How does a small protein grip a loop that mixes greasy side chains, exposed backbone and positive charge? Leucine and proline favor nonpolar company, backbone groups need hydrogen bonds once water is displaced, and arginines invite acidic partners. That is the problem posed by our target, a proteinase inhibitor I42 chagasin domain-containing protein from Alphaproteobacteria.

Target sequence: MRAWFVALALICAGPMAMAQTTPLAAPSPEGAIRVAASQDGEMVHAPVGSAIALELQATASTGTSWSVAQKPDNLGEPTQLSGPTSQNAGGRPLLGAPRWQVFVFDVSAAGGGPLVLEKKGRDGAVVETFTINVMAH

Starting minibinder, 84 residues: MKEAKELLELVENGRFEEAAKKAEEIVKKYPEEKYIAVYAILKHEVEGVIESEEMLNAMKKYFGEDPFNQDKFYETLEKLAEEQ

Backbone model:
Amino acid sequence: MRAWFVALALICAGPMAMAQTTPLAAPSPEGAIRVAASQDGEMVHAPVGSAIALELQATASTGTSWSVAQKPDNLGEPTQLSGPTSQNAGGRPLLGAPRWQVFVFDVSAAGGGPLVLEKKGRDGAVVETFTINVMAH
Amino acid sequence: MKEAKELLELVENGRFEEAAKKAEEIVKKYPEEKYIAVYAILKHEVEGVIESEEMLNAMKKYFGEDPFNQDKFYETLEKLAEEQ
């Protein structure tokens, strides 16, 4: 009865070393107000003259990417930054994993409103939305 | 080969869009299956498509039955970087 137990323990030890991955931080500019995907629906306060970095993820190999659907007038047009979200045990980027898609907005004036982004597939269908309400002062 | 070494550096730095473009340039100059396979997987990583049976077949030849095998991709690219 215990023979399968011993074989099971040996099997469990081997595969775990091959699954090691290390998360990598979003490539947002230093000093930017970082907004995580978990902050969907939240209000974000920002000083005039600051930058807001939306730290979103998409997997281009499945044909998805984020784009801006609605932007308050007091934010500039975004720049985009990309980078890997993880690396394998050898320190190389993991293929097929999500990649960072960071949107950086300069806050040019007081005011604000909803900032809405949409994740779309190759056919243009919206598969996810992200919204914050920007309040600049 | 110098071009393959530069390609490996781009991939290792996570610059997949630039890597896919460089791999396309290499295939135009050297249309060999080993470079077609490397180009195909990088293009798929960036754009989500495999445009031809030729690309898929090259990937299977060099990366195996799983044409998206990461270890085989990096091994292949390393060997290309070490060639004259």

Plausible as they may be, all structures and outcomes here are computed, not measured.

At the start, binder F16, E45, Q70 and F73 surround target L95, while binder E12, Y74 and E78 meet target R92. Each trial makes substitutions in the best binder so far, called the parent sequence.

## Trial 1

Suppose H44Y + E45D enters the binder. What happens to binding?

Prediction: It likely improves. Both positions lie in helix 3. Tyrosine keeps histidine's packing on target S61 and adds a hydrogen bond to its backbone. The shorter aspartate preserves glutamate's contacts with target L95 and G96 and gains a salt bridge to target R99. Binder F68 also settles against target S61, L95 and G96. Either substitution could be responsible, and both carry forward.

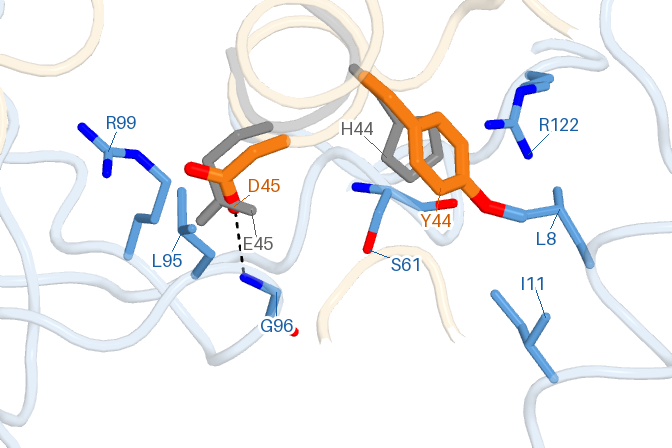
H44Y + E45D near target S61, L95, G96 and R99, with old side chains in gray overlaid on the new pose, new ones in orange and target residues in blue. Here and below, any dashes link polar atoms that lie close in one sampled model; the description keeps to bonds found in a majority of the models.

## Trial 2

Does F16N + I50E help or hurt?

Prediction: It hurts. In helix 2, binder F16 covers target P93, L94, L95 and R99, whereas the small, polar asparagine reaches only R99. Binder loop position 50 goes from no steady contact to grazing target R122. Lost nonpolar packing is the likelier cause, and the parent sequence stays.

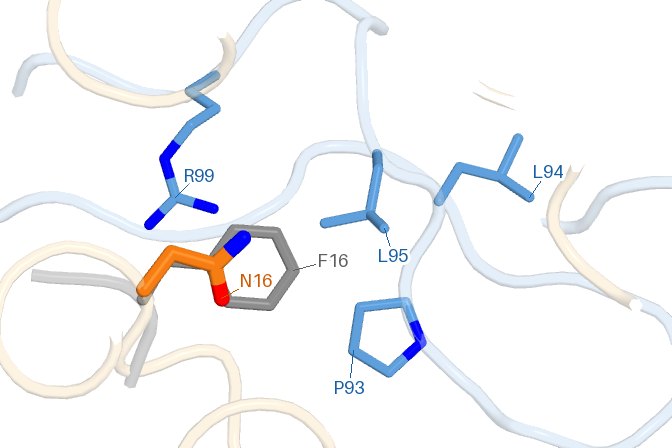
F16N beside target P93, L94, L95 and R99.

## Trial 3

What should we expect of G14L relative to the parent sequence?

Prediction: Binding is likely much impaired. This binder loop glycine skims target G83, P84 and P93; with leucine, no reliable bound arrangement emerges. Added bulk or reduced backbone freedom might matter in this parent sequence, but the contacts do not settle it.

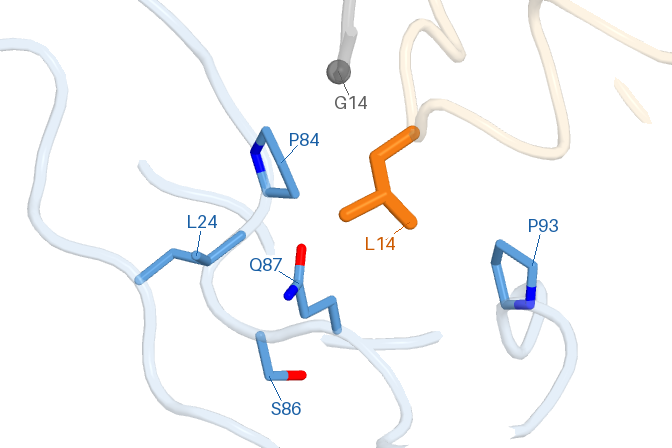
G14L near target L24, P84 and P93.

## Trial 4

If we introduce Y74I, what happens to binding?

Prediction: It probably weakens sharply. From helix 5, binder Y74 rests on target R92 and hydrogen-bonds to the backbone of target P93. Isoleucine offers neither a flat ring nor a hydroxyl, which may explain why the variant cannot be placed with confidence.

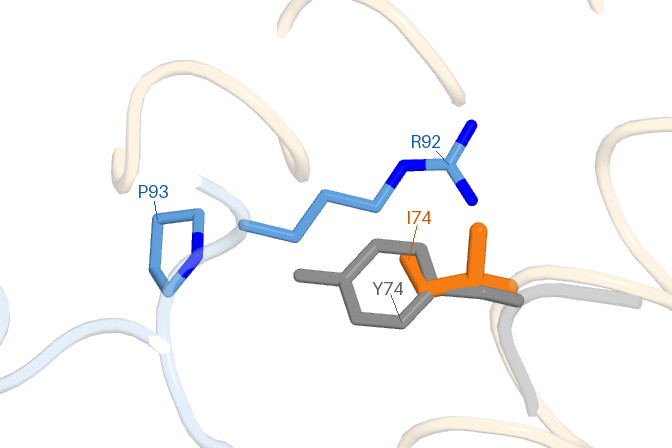
Y74I overlaid on the earlier pose, beside target R92 and P93.

## Trial 5

Is Q70M + Y74E a help or a hindrance?

Prediction: A major hindrance. Binder Q70, also in helix 5, lies against target L94 and L95 and hydrogen-bonds to the latter's backbone. Methionine lacks that amide, and glutamate removes the tyrosine ring. The resulting pose is uncertain, so we cannot divide the blame.

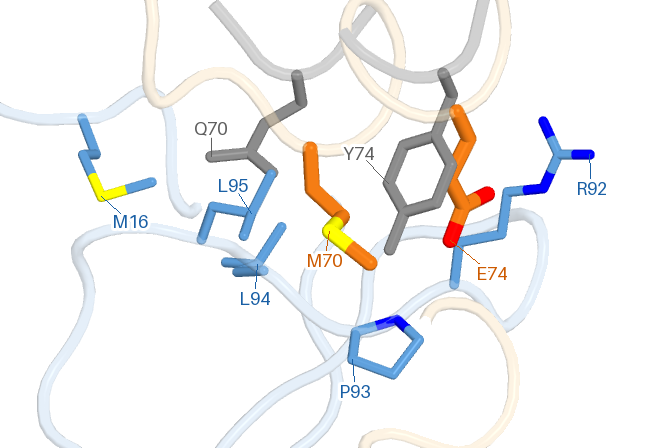
Q70M + Y74E overlaid on the earlier pose, along target R92 through L95.

## Trial 6

How should Q70K + Y74M compare with the parent sequence?

Prediction: It likely binds far less well. Flexible side chains replace the same amide and ring, and no dependable complex results. Disturbing both hydrogen bonds to the target backbone is a plausible cause, as is adding positive charge at an arginine-rich site.

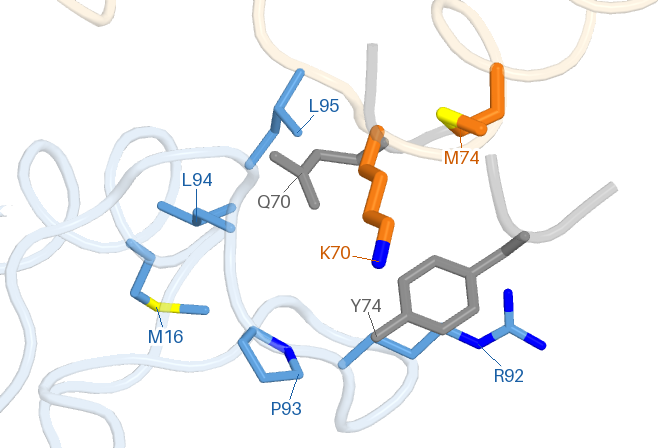
Q70K + Y74M along target R92 through L95.

## Trial 7

Suppose the binder receives E12D + F68V. How does binding respond?

Prediction: It probably falls steeply. Binder E12, in helix 1, forms a salt bridge with target R92, while binder loop residue F68 spans target S61, L95 and G96. Both replacements are shorter and may not reach, though there is no trustworthy pose to check.

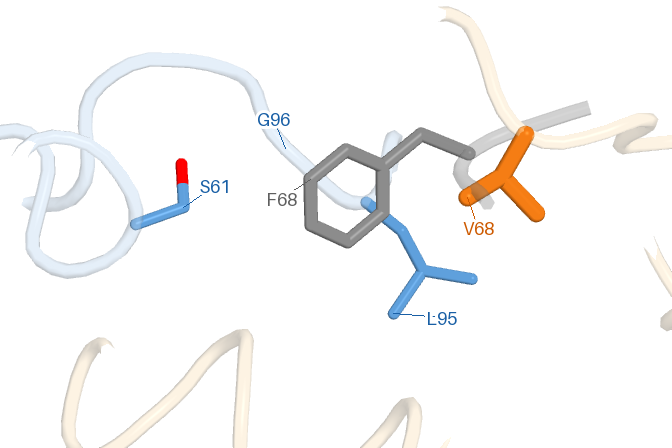
F68V overlaid on the earlier pose, near target S61, L95 and G96.

## Trial 8

Does F68L alone help or hurt?

Prediction: It hurts greatly. The binder's placement becomes uncertain even though leucine is nonpolar. This suggests that covering target S61, L95 and G96 takes the breadth of an aromatic ring.

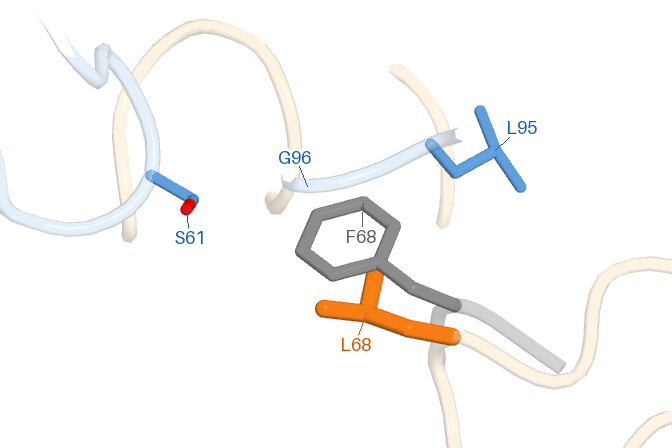
F68L beside target S61, L95 and G96.

## Trial 9

Where should E51N stand relative to the parent sequence?

Prediction: Binding is likely comparable. Neither the acid nor the neutral amide at this binder loop position steadily touches the target, so its charge appears unimportant. The substitution is not kept.

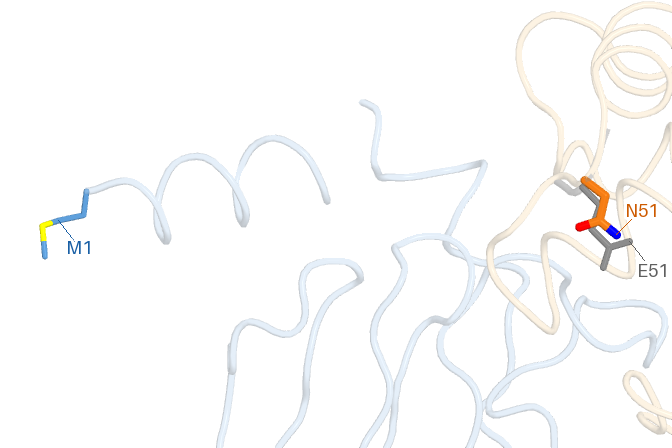
E51N shown with target M1.

## Trial 10

Suppose we make Q70N. What becomes of binding?

Prediction: It likely strengthens. Asparagine retains glutamine's amide, its packing on target L94 and L95, and its hydrogen bond to the L95 backbone. Binder I41 now meets target L95 too. Being one carbon shorter may allow a closer fit, and Q70N joins the parent sequence.

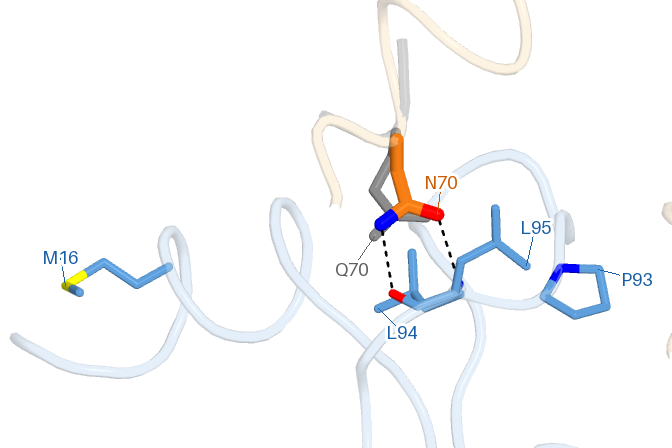
Q70N beside target P93, L94 and L95.

## Trial 11

Would E17K + Y44E help or hurt?

Prediction: It would hurt. Binder E17, in helix 2, hydrogen-bonds to target S82 and pairs with target R99; the oppositely charged lysine does neither. Glutamate at binder position 44 only brushes target S61, giving up tyrosine's packing and hydrogen bond. Either loss could contribute.

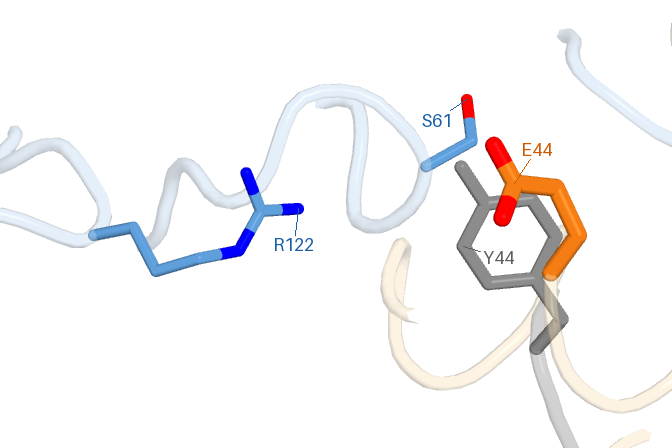
Y44E near target S61 and R122.

## Trial 12

What outcome do we expect for Y74L + E78R?

Prediction: Binding is likely severely impaired. Leucine removes tyrosine's ring and hydroxyl, while arginine replaces the helix 5 acid that pairs with target R92. Charge repulsion may compound the lost contacts, but no convincing pose is available to show it.

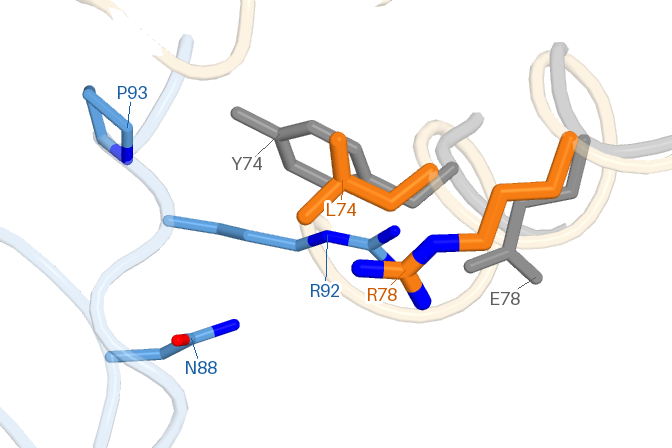
Y74L + E78R overlaid on the earlier pose, near target N88, R92 and P93.

## Trial 13

If the only substitution is Y44S, what happens?

Prediction: Binding probably weakens. Serine keeps a hydroxyl but merely grazes target A60 and S61. Tyrosine's ring apparently supplies both a packing surface and the reach to the target backbone, consistent with the contacts glutamate also loses here.

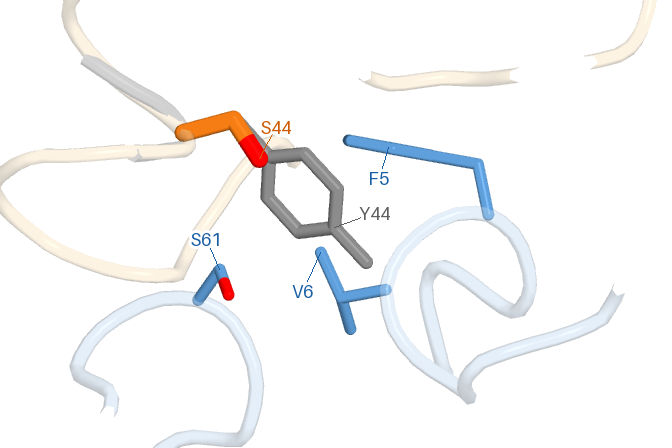
Y44S near target F5, V6 and S61, with the old binder overlaid on the new pose.

## Trial 14

Does binding gain or lose from F16Y + P67Y?

Prediction: It loses. Tyrosine at binder position 16 keeps target P93, L95 and R99 but trades L94 for P84. Binder loop position 67 makes no steady contact either way. The added hydroxyl may suit this largely nonpolar patch poorly, or removing proline may loosen the binder's loop.

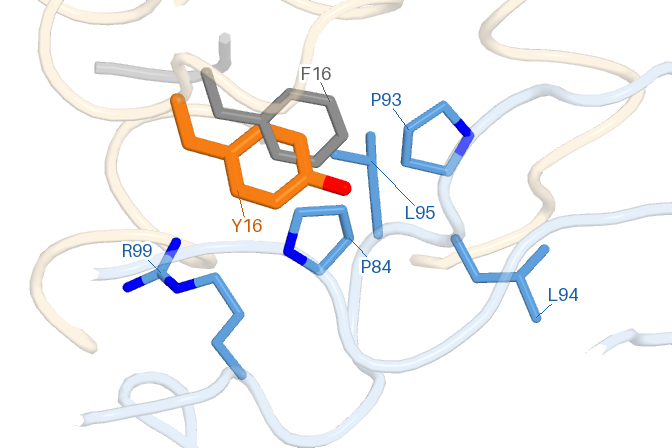
F16Y among target P84, P93, L94, L95 and R99.

## Trial 15

How should L8I + F68L fare against the parent sequence?

Prediction: Binding is likely far weaker. Leucine at binder position 68 keeps target G96 but loses S61 and L95. In helix 1, binder position 8 gives up a faint contact with target R92. Elsewhere, binder E17 and Y44 lose hydrogen bonds, and binder F16 leaves target L94. Given trial 8, F68L is the main suspect.

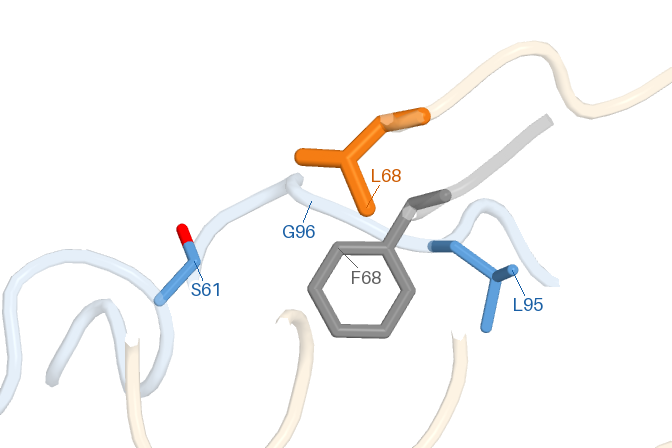
F68L near target S61, L95 and G96.

## Trial 16

Suppose we introduce F16K + D45L. What follows?

Prediction: Binding probably drops drastically. Lysine puts a positive charge where a ring lay against target R99. Leucine cannot reproduce aspartate's salt bridge to that arginine or its hydrogen bond to target G96. Both changes could explain why the complex has no well-defined arrangement.

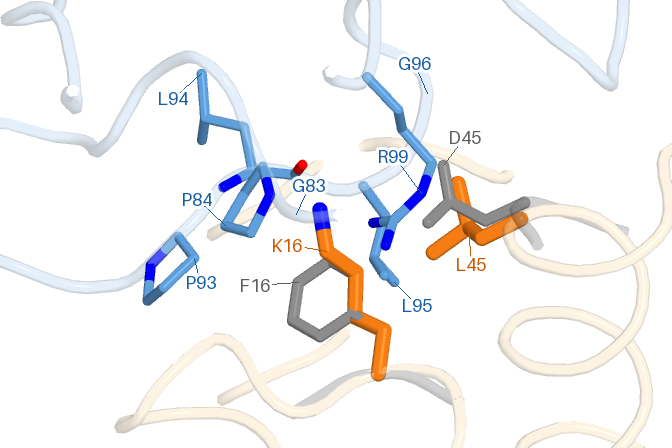
F16K + D45L overlaid on the earlier pose, near target P93 through G96 and R99.

## Trial 17

Is E12L + G48F helpful or harmful?

Prediction: Harmful. Phenylalanine at binder loop position 48 keeps glycine's backbone hydrogen bond to target R122 and adds packing on target A60, S61 and R122. However, binder Y44 loses its hold on target S61, and E12L removes a salt bridge to target R92. The new ring may compete with the tyrosine for space.

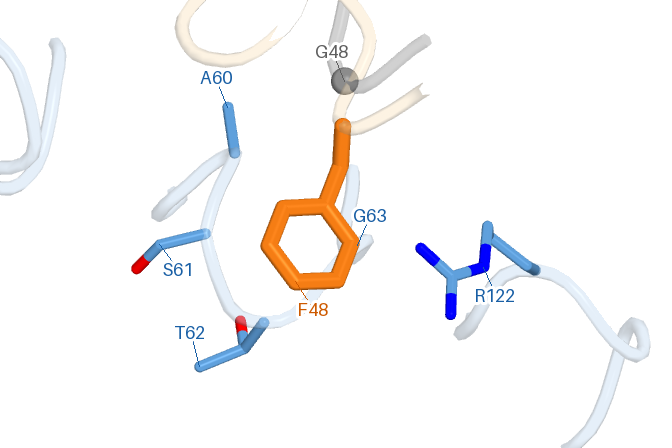
G48F beside target A60, S61 and R122.

## Trial 18

What do we expect from E24K + I41A relative to the parent sequence?

Prediction: Binding is likely improved. Binder position 24, in helix 2, has no steady target contact before or after. In helix 3, alanine only skims target L95, where isoleucine packed. Binder E78 gains packing on target R92, while binder E17 loses its salt bridge to target R99. These contacts do not readily explain the gain. Both substitutions carry forward.

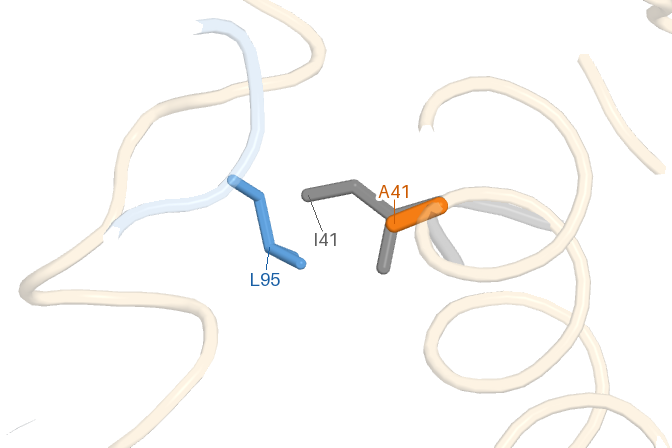
I41A beside target L95, with the old binder overlaid on the new pose.

## Trial 19

Suppose G14L + E65D is added. What happens to binding?

Prediction: Probably little change. Leucine rests against target L24, P84 and P93, where glycine made only light contact with the latter two. Binder loop position 65 still has no steady partner. Binder E17 regains target R99, but binder F16 loses target L94. Unlike in trial 3, leucine is tolerated, so its effect seems to depend on the surrounding sequence. Neither substitution is kept.

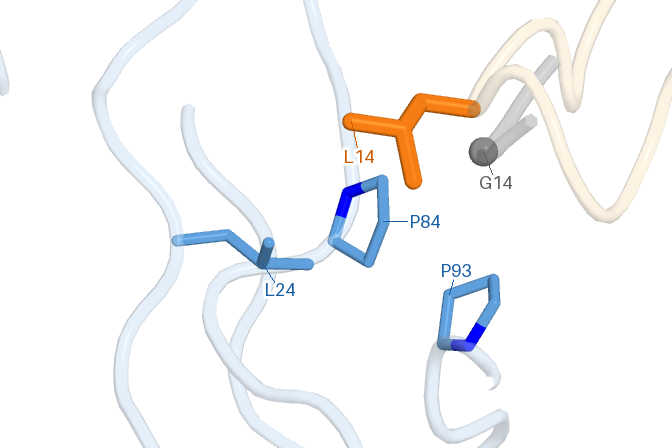
G14L beside target L24, P84 and P93.

## What does this target want?

The best design comes from trial 18 and carries E24K + I41A + H44Y + E45D + Q70N. It is predicted to bind far better than the start, with a confidently modelled interface.

Final sequence: MKEAKELLELVENGRFEEAAKKAKEIVKKYPEEKYIAVYAALKYDVEGVIESEEMLNAMKKYFGEDPFNNDKFYETLEKLAEEQ

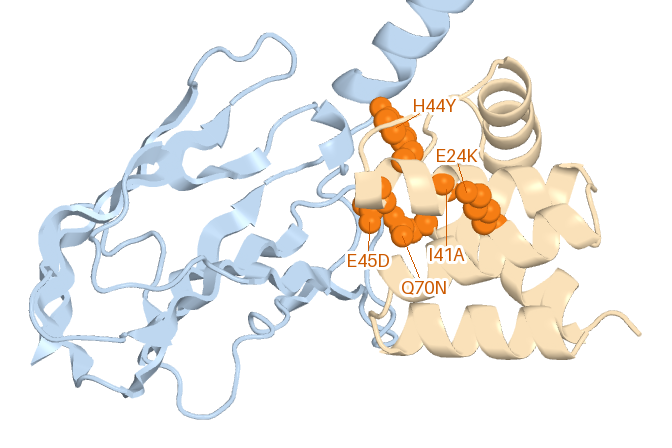
The final complex, with the target pale blue, the binder pale orange and side chains that differ from the start as orange spheres.

The predictions favor surrounding target L95 with phenylalanines at binder positions 16, 68 and 73, although position 73 is untested. Beside those rings, they favor short polar side chains that meet the target backbone: binder N70 for target L95, and binder D45 for target G96, with a salt bridge to target R99. D45's benefit is never separated from Y44's.

Around this core, the predictions favor tyrosine at binder position 44 against target S61, and at 74 against target R92 and P93. Binder acids at 12 and 78 pair with target R92, binder E17 meets target S82, and the backbone of binder G48 holds target R122.

They argue against replacing the tested aromatic rings with nonaromatic side chains, even nonpolar ones, and more tentatively against removing the amide at binder position 70 or the acids facing target arginines. Extra bulk deserves caution too, since added contact does not reliably improve predicted binding.